# Tuning an antibody against a bacterial carrier domain

Our target was a bacterial carrier domain-containing protein, and our binder was an antibody Fv, the paired variable domains of a heavy and a light chain. The site spanned two helical stretches and their neighbouring loops, a surface rich in charged side chains with a few hydrophobic ones among them.

Target sequence: MNKKKFLNEIEEIIEVDAETLSGDELLEDLEDWDSLAVMGFIAMVDRQFSMTLDAEKIGQCKSVNDLCGLLGDKVSK

Starting antibody: VH: QVQLQESGAEVMKPGASVKISCKATGYDIKTRYMEWMKQRPGGGLEYIGEINPKKGTTYYNEKFKGKATFTADTSSNTAYMQLSSLTSEDSAVYYCARSLHSQYYWGQGTTLTVSS VL: DIELTQSPATLSVTPGDSVSLSCRASQSVYRYLHWYQQKSHEPPRLLIKYASELASGIPSRFSGSGSGTDFTLSINSVETEDFGMYFCGQVFDDPDTFGGGTKLEIK

Predicted structure:
Amino acid sequence: MNKKKFLNEIEEIIEVDAETLSGDELLEDLEDWDSLAVMGFIAMVDRQFSMTLDAEKIGQCKSVNDLCGLLGDKVSK
Amino acid sequence: QVQLQESGAEVMKPGASVKISCKATGYDIKTRYMEWMKQRPGGGLEYIGEINPKKGTTYYNEKFKGKATFTADTSSNTAYMQLSSLTSEDSAVYYCARSLHSQYYWGQGTTLTVSS
Amino acid sequence: DIELTQSPATLSVTPGDSVSLSCRASQSVYRYLHWYQQKSHEPPRLLIKYASELASGIPSRFSGSGSGTDFTLSINSVETEDFGMYFCGQVFDDPDTFGGGTKLEIK
């Protein structure tokens, strides 16, 4: 999956317009990146990719690019 | 209720250009990608590409680069596709669809006939 | 491009029968596969999103299963309004692609 398509999954979770995210954003600066968003991300990745992520691993992420990195080679770029 | 209303059927001569419109109601086109598809008679669907109406950024399937051009007018909540240098191979039904990585809503289709 | 192969090309059934339609991807699309219904002279209608999630307003006799490369659309007890064309489409990677379709027709 290309990065644009994966970023759009995150954009839908936090309810922002398409192409709002570039990947460089710090998660601490995203007002809508809260505990509900983290649970939504875990659920989306489990449902779409059959991957189990835990909140601690996500909590170690600093940027949106770090979230993409959790998917490894399933997300290109 | 989300609805996509396309412009009416077109009969065109080879070499001409045509512009198909897709007016959205029930949502703001700035929030979502708009996708375009082609369906030939008795044939399958082909993805032409997409536009982000807010930013004007586009993606084109390589097969349609130079053939299709997407624009949008966010003030009228309308997306457009222009097809250039028409040939008989462009005769098809063209659909717009709202993109969320899953195509929830389709326009009613615009039939294009290219004949000499 | 990711190719989607649908089978069978045509399926002839009597109302009340249960049927399964197949879609096979040339590479894994995980669960990024949608199913559409198209009746004559109508646009496609979304039935199933993300392999198994029923779209809004779609009857529960429709269901989807599978992930990766092998996907199935099931119709439990076909009704007369179900006859028409069925397409799968993948949105995992660009360009989006569609299967060639399965025609569901009355026997």

Every structure here, and every gain, loss or lack of change, was estimated by computation rather than measured. Each step was compared with the parent, meaning the best design so far. Residues are numbered sequentially along each chain, not by an antibody scheme, and the binder's are marked heavy or light.

## 1. Heavy Lys54 and light Phe92

We began with tyrosine in place of both heavy Lys54 and light Phe92, a pair predicted to be strongly deleterious. In the parent, the lysine formed a salt bridge with target Asp17, and the phenylalanine rested against target Met1. The variant could not be placed reliably on the target, so its contacts were unknown. Losing the salt bridge was a plausible cause, but neither substitution could be singled out. The parent stayed.

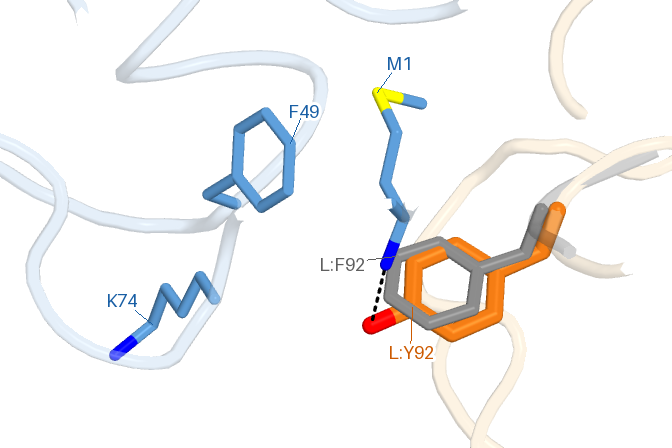
Tyrosine in place of light Phe92 near target Met1, Phe49 and Lys74, with the old side chain gray, the new one orange and target residues blue. Only one of the repeated predictions is pictured each time, with dashes for its possible hydrogen bonds; the description keeps to bonds found in a majority of the models.

## 2. Heavy Leu100 and His101

Tyrosine in place of heavy Leu100, with serine in place of heavy His101, was predicted to be beneficial. In CDR-H3, the tyrosine lay against target Glu12 as the leucine had. The serine gave up histidine's contact with target Lys5 and hydrogen-bonded to Glu12 through both backbone and side chain. Offering donors to a carboxylate may have helped, and both substitutions were carried forward.

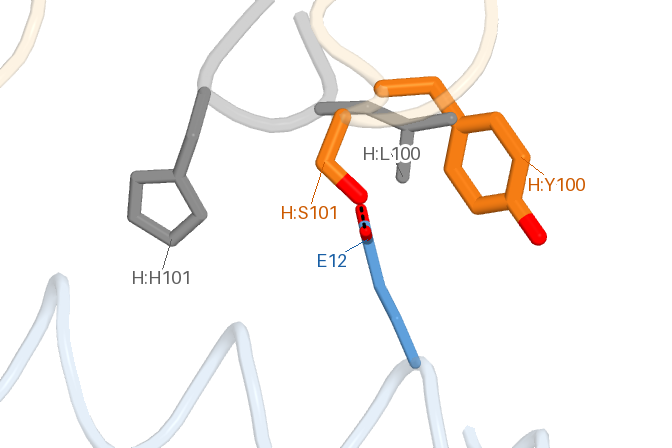
Tyrosine in place of heavy Leu100 and serine in place of heavy His101 beside target Glu12, with the old binder overlaid on the new pose.

## 3. Heavy Thr31 and light Asp96

Next came serine in place of heavy Thr31 and asparagine in place of light Asp96, together predicted to be neutral. Serine kept the backbone hydrogen bond with target Ala18 but lost contact with target Asp17. Asparagine turned a salt bridge with target Lys5 into a hydrogen bond. Neither was kept.

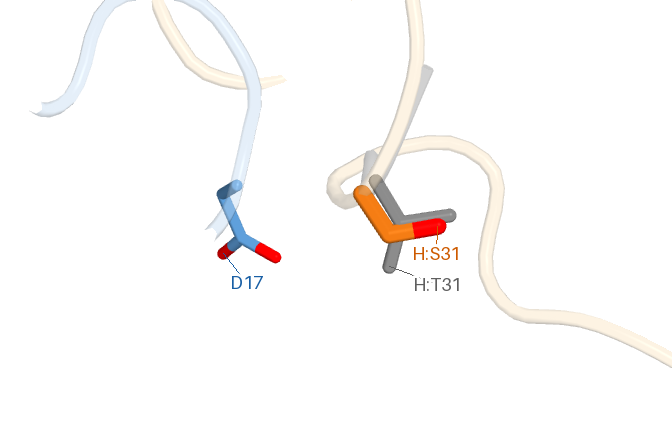
Serine in place of heavy Thr31, beside target Asp17.

## 4. Heavy Asn52 and Ser99

Alanine in place of heavy Asn52 and lysine in place of heavy Ser99 were predicted to be beneficial, and both entered the parent. In CDR-H2, alanine still touched target Glu19, which lost hydrogen bonds from heavy positions 52 and 57 and gained one from heavy Tyr59. The lysine replaced a residue with no steady contact and sat near target Lys5, normally an unfavorable pairing. These contacts did not readily explain the gain.

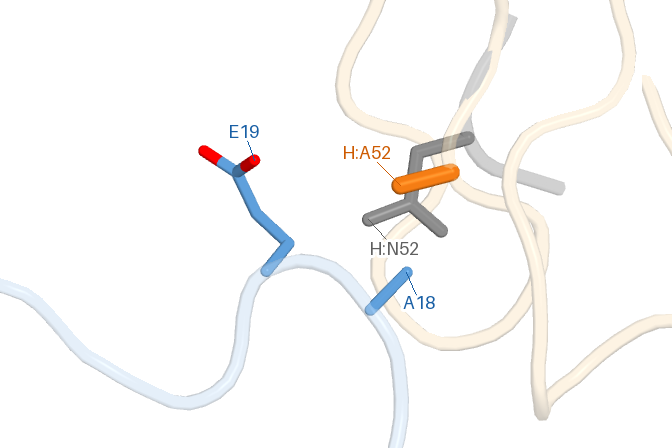
Alanine in place of heavy Asn52, near target Ala18 and Glu19.

## 5. Light Tyr32

A single substitution, arginine in place of light Tyr32, was predicted to be beneficial. This CDR-L1 position retained its contacts with target Met1, Gln48 and Phe49, while its hydrogen bond to target Glu9 became a salt bridge and a hydrogen bond to Gln48 appeared. Arginine's long stem and charged tip apparently suited this mixed surface, despite target Lys5 nearby. It was carried forward.

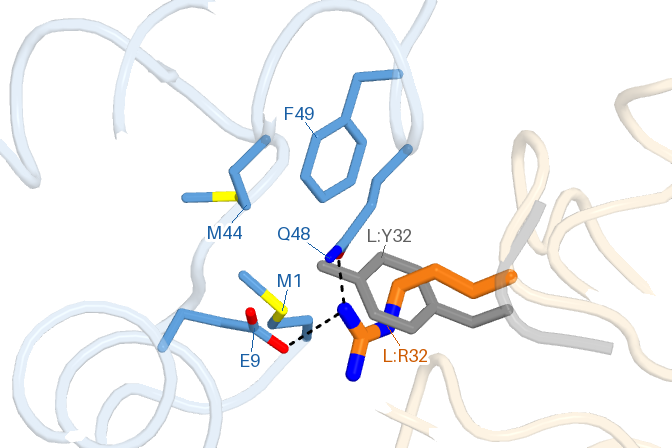
Arginine in place of light Tyr32, among target Met1, Glu9, Met44, Gln48 and Phe49.

## 6. Light Phe92

With leucine in place of light Phe92, the predicted effect was neutral. The CDR-L3 ring had been touching target Met1 and Phe49, whereas leucine reached only Met1. Neighbouring light Asp93 gained contacts with that methionine, perhaps compensating. Phenylalanine stayed.

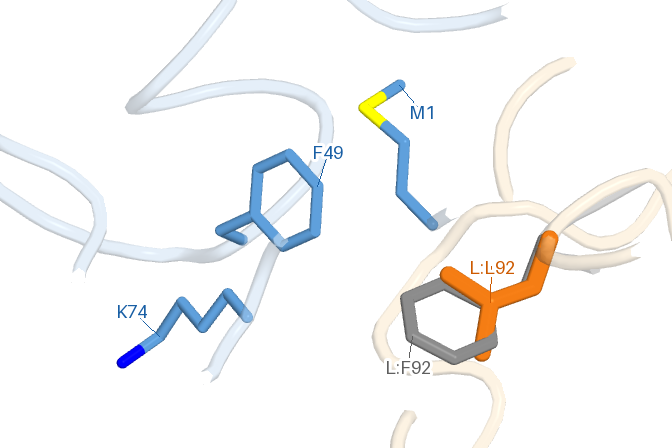
Leucine in place of light Phe92, near target Met1, Phe49 and Lys74.

## 7. Heavy Tyr33

Proline in place of heavy Tyr33 was predicted to be neutral. The CDR-H1 tyrosine had touched target Lys4, Asn8, Ala18 and Glu19, hydrogen-bonding to the last, and proline retained only Ala18. New contacts from heavy Arg32 to target Glu12 and Val16 may have offset the loss. The parent was unchanged.

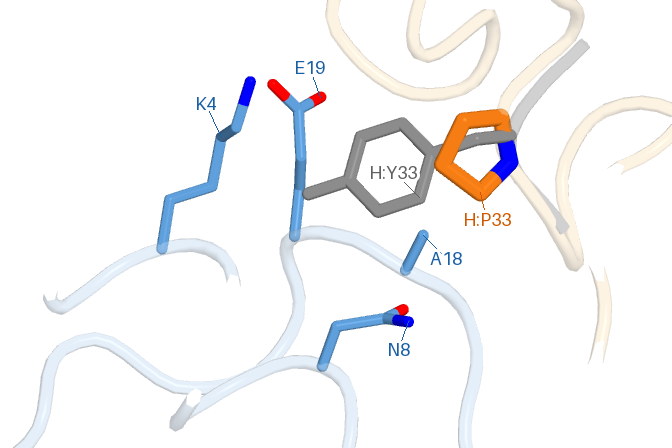
Proline in place of heavy Tyr33, with target Lys4, Asn8, Ala18 and Glu19.

## 8. Heavy Ala52

Tyrosine in place of heavy Ala52 was predicted to be strongly deleterious and was dropped. The ring kept alanine's contact with target Glu19 and added packing and a hydrogen bond at target Ala18. However, heavy Tyr33, Lys54 and Thr57 each lost a contact, suggesting that its bulk disturbed the neighbours.

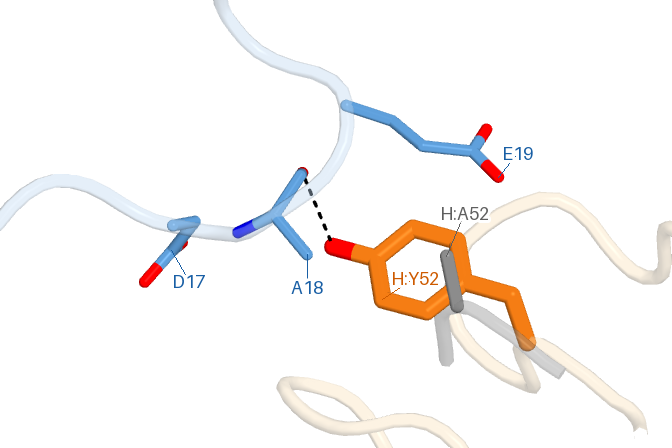
Tyrosine in place of heavy Ala52, beside target Asp17, Ala18 and Glu19.

## 9. Light Arg31

For lysine in place of light Arg31, the prediction was neutral. Lysine preserved the packing and backbone hydrogen bond with target Gln48 but lost a hydrogen bond to the backbone of target Arg47, which seemed to matter little. Arginine remained.

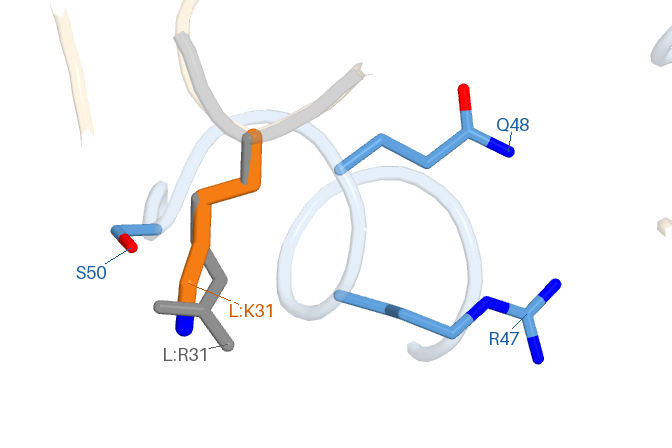
Lysine in place of light Arg31, near target Arg47, Gln48 and Ser50.

## 10. Heavy Gln103 and light Asp96

Glutamate in place of heavy Gln103, with asparagine in place of light Asp96, was predicted to be beneficial, and both were kept. Heavy position 103 had no steady target contact before or after, and asparagine again exchanged the salt bridge with target Lys5 for a hydrogen bond. The contacts left the gain unexplained. Because step 3 had a different partner substitution and parent, it could not settle the credit.

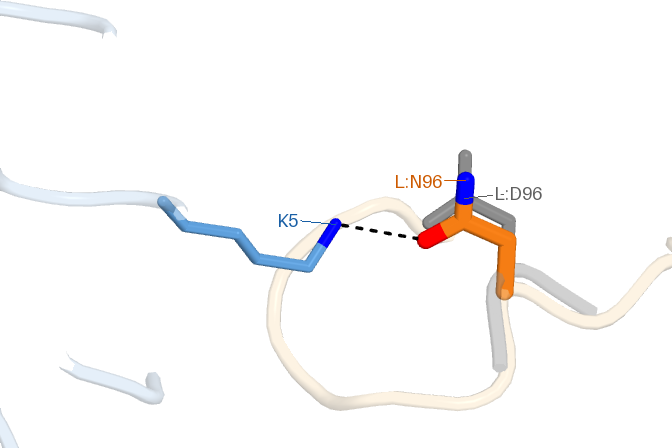
Asparagine in place of light Asp96, beside target Lys5.

## 11. Heavy Tyr59 and light Asp94

Then came asparagine in place of heavy Tyr59 and glutamate in place of light Asp94, predicted to be strongly deleterious. Heavy position 59 only grazed target Lys4 either way. Glutamate kept the salt bridges with target Lys4 and Lys5 but lost the hydrogen bond to target Asn2, and light Val91 lost its backbone bond to Lys5. The longer acid may have upset this network, though it was not tested alone. The pair was discarded.

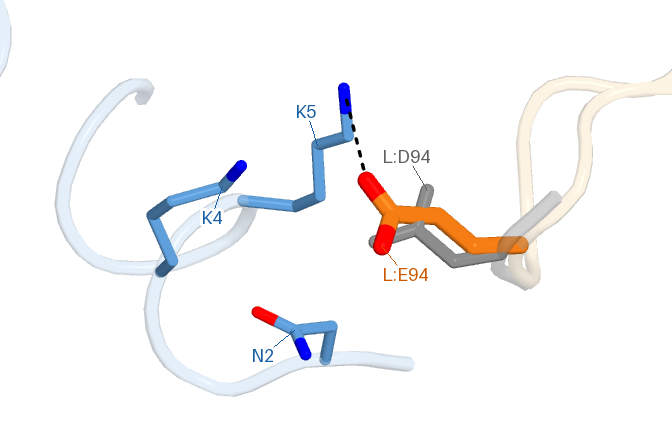
Glutamate in place of light Asp94, with target Asn2, Lys4 and Lys5.

## 12. Heavy Glu50 and light Tyr50

Lysine in place of heavy Glu50 and glutamate in place of light Tyr50 had a strongly deleterious predicted effect. The charge reversal removed a salt bridge with target Lys4, while the new glutamate scarcely reached target Arg47 and Gln48, where the ring had rested. Either loss could have been responsible, and the parent stood.

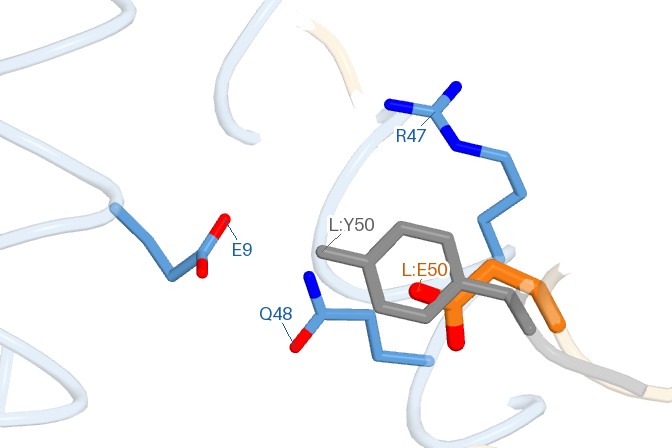
Glutamate in place of light Tyr50, near target Glu9, Arg47 and Gln48.

## 13. Light Tyr30 and Phe92

Phenylalanine in place of light Tyr30, with methionine in place of light Phe92, was predicted to be neutral. The first still lay against target Phe49 and Lys74, and the second against target Met1 and Phe49. Hydrophobic coverage seemed to count more than exact identity here. Neither was adopted.

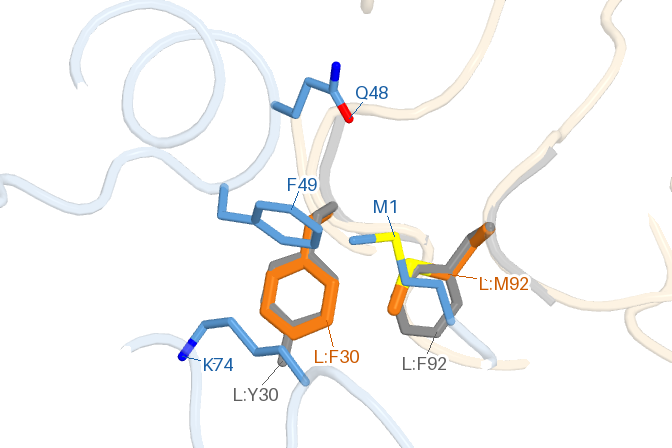
Phenylalanine in place of light Tyr30 and methionine in place of light Phe92, with target Met1, Gln48, Phe49 and Lys74.

## 14. Heavy Tyr59

Arginine in place of heavy Tyr59 was predicted to be deleterious. It pressed against target Lys4, which tyrosine had only brushed. Light Asp94 lost its salbridge partner Lys4, and light Val91 its hydrogen bond to target Lys5. An added positive charge probably disturbed the arrangement around these lysines. Tyrosine was retained.

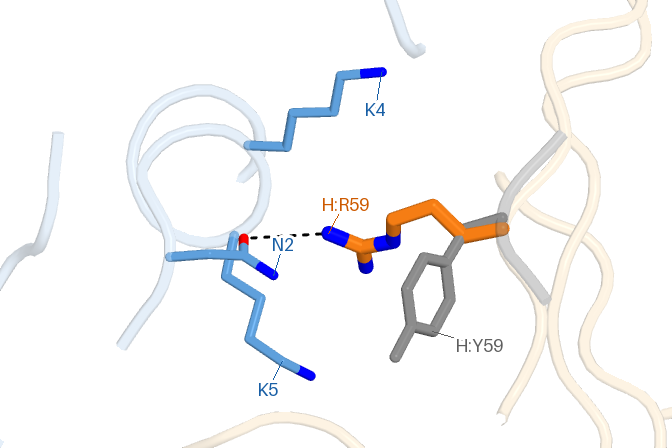
Arginine in place of heavy Tyr59, near target Asn2, Lys4 and Lys5.

## 15. Heavy Tyr33

With arginine in place of heavy Tyr33, the prediction was neutral. Like tyrosine, it touched target Lys4, Ala18 and Glu19, and it added a hydrogen bond to target Asn8 and salt bridges with target Glu11 and Glu19. Taken with proline, this suggested a tolerant position where extra contacts bought little. The parent stayed.

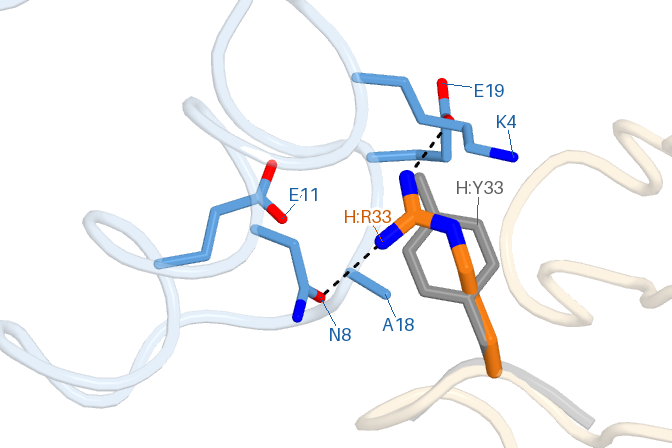
Arginine in place of heavy Tyr33, among target Lys4, Asn8, Glu11, Ala18 and Glu19.

## 16. Heavy Arg32 and Tyr100

Methionine in place of heavy Arg32 and arginine in place of heavy Tyr100 were predicted to be neutral and were not kept. In this parent, the old side chains only skimmed the target, the first at Val16 and Ala18 and the second at Glu12. Their replacements were similarly peripheral, although heavy Ser101 regained a hydrogen bond to target Glu12.

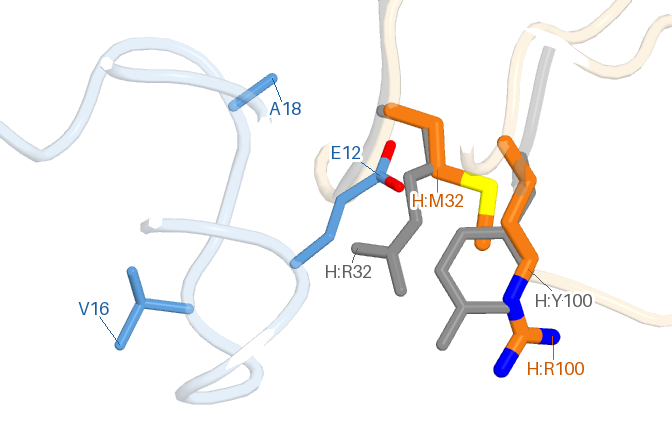
Methionine in place of heavy Arg32 and arginine in place of heavy Tyr100, with target Glu12, Val16 and Ala18.

## 17. Heavy Thr57

Serine in place of heavy Thr57 was predicted to be neutral. Removing the methyl group loosened a contact with target Glu19 that apparently contributed little. Threonine remained.

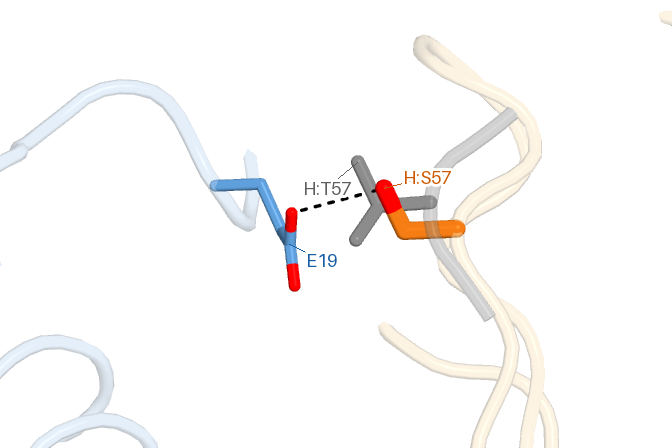
Serine in place of heavy Thr57, beside target Glu19.

## The resulting design and what the target favored

The best design was the parent established in step 10. It carried heavy Ala52, Lys99, Tyr100, Ser101 and Glu103, with light Arg32 and Asn96. It was predicted to be far better than the start, with a confidently modelled interface.

Final antibody: VH: QVQLQESGAEVMKPGASVKISCKATGYDIKTRYMEWMKQRPGGGLEYIGEIAPKKGTTYYNEKFKGKATFTADTSSNTAYMQLSSLTSEDSAVYYCARKYSSEYYWGQGTTLTVSS VL: DIELTQSPATLSVTPGDSVSLSCRASQSVYRRLHWYQQKSHEPPRLLIKYASELASGIPSRFSGSGSGTDFTLSINSVETEDFGMYFCGQVFDDPNTFGGGTKLEIK

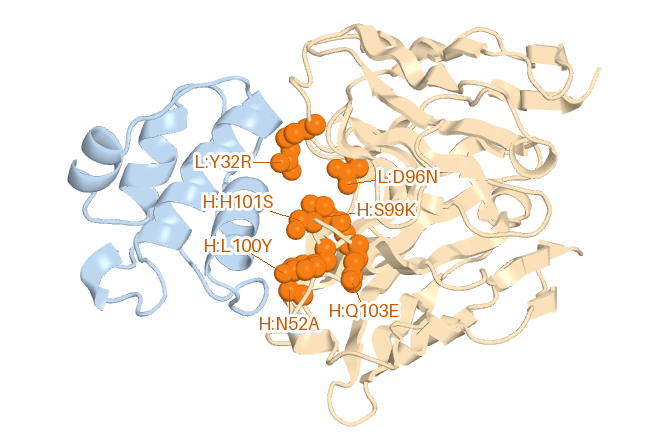
The whole final complex, with the target pale blue, the binder pale orange and side chains that differ from the start as orange spheres.

So what did this target want? The predictions most clearly favored arginine at light 32, pairing with target Glu9 while lying against Met1, Gln48 and Phe49. Around it, they were consistent with aromatic rings at light 30 and 50 and a hydrophobic side chain at light 92.

Elsewhere, the evidence came mostly from paired substitutions. The favored designs met target Lys4 and Lys5 with heavy Glu50, the short acid light Asp94 and polar light Asn96. They offered target Glu12 a backbone hydrogen bond from heavy Ser101, paired target Asp17 with heavy Lys54, and kept heavy 52 small beside target Glu19. Heavy 33, heavy 57 and light 31 tolerated the alternatives tried.

The predictions argued against bulk at heavy 52 and arginine at heavy 59 and, less directly, against replacing heavy Glu50, heavy Lys54 or light Tyr50, or lengthening light Asp94. Above all, they favored side chains that fitted in with their neighbours, since extra contacts alone did not ensure a predicted gain.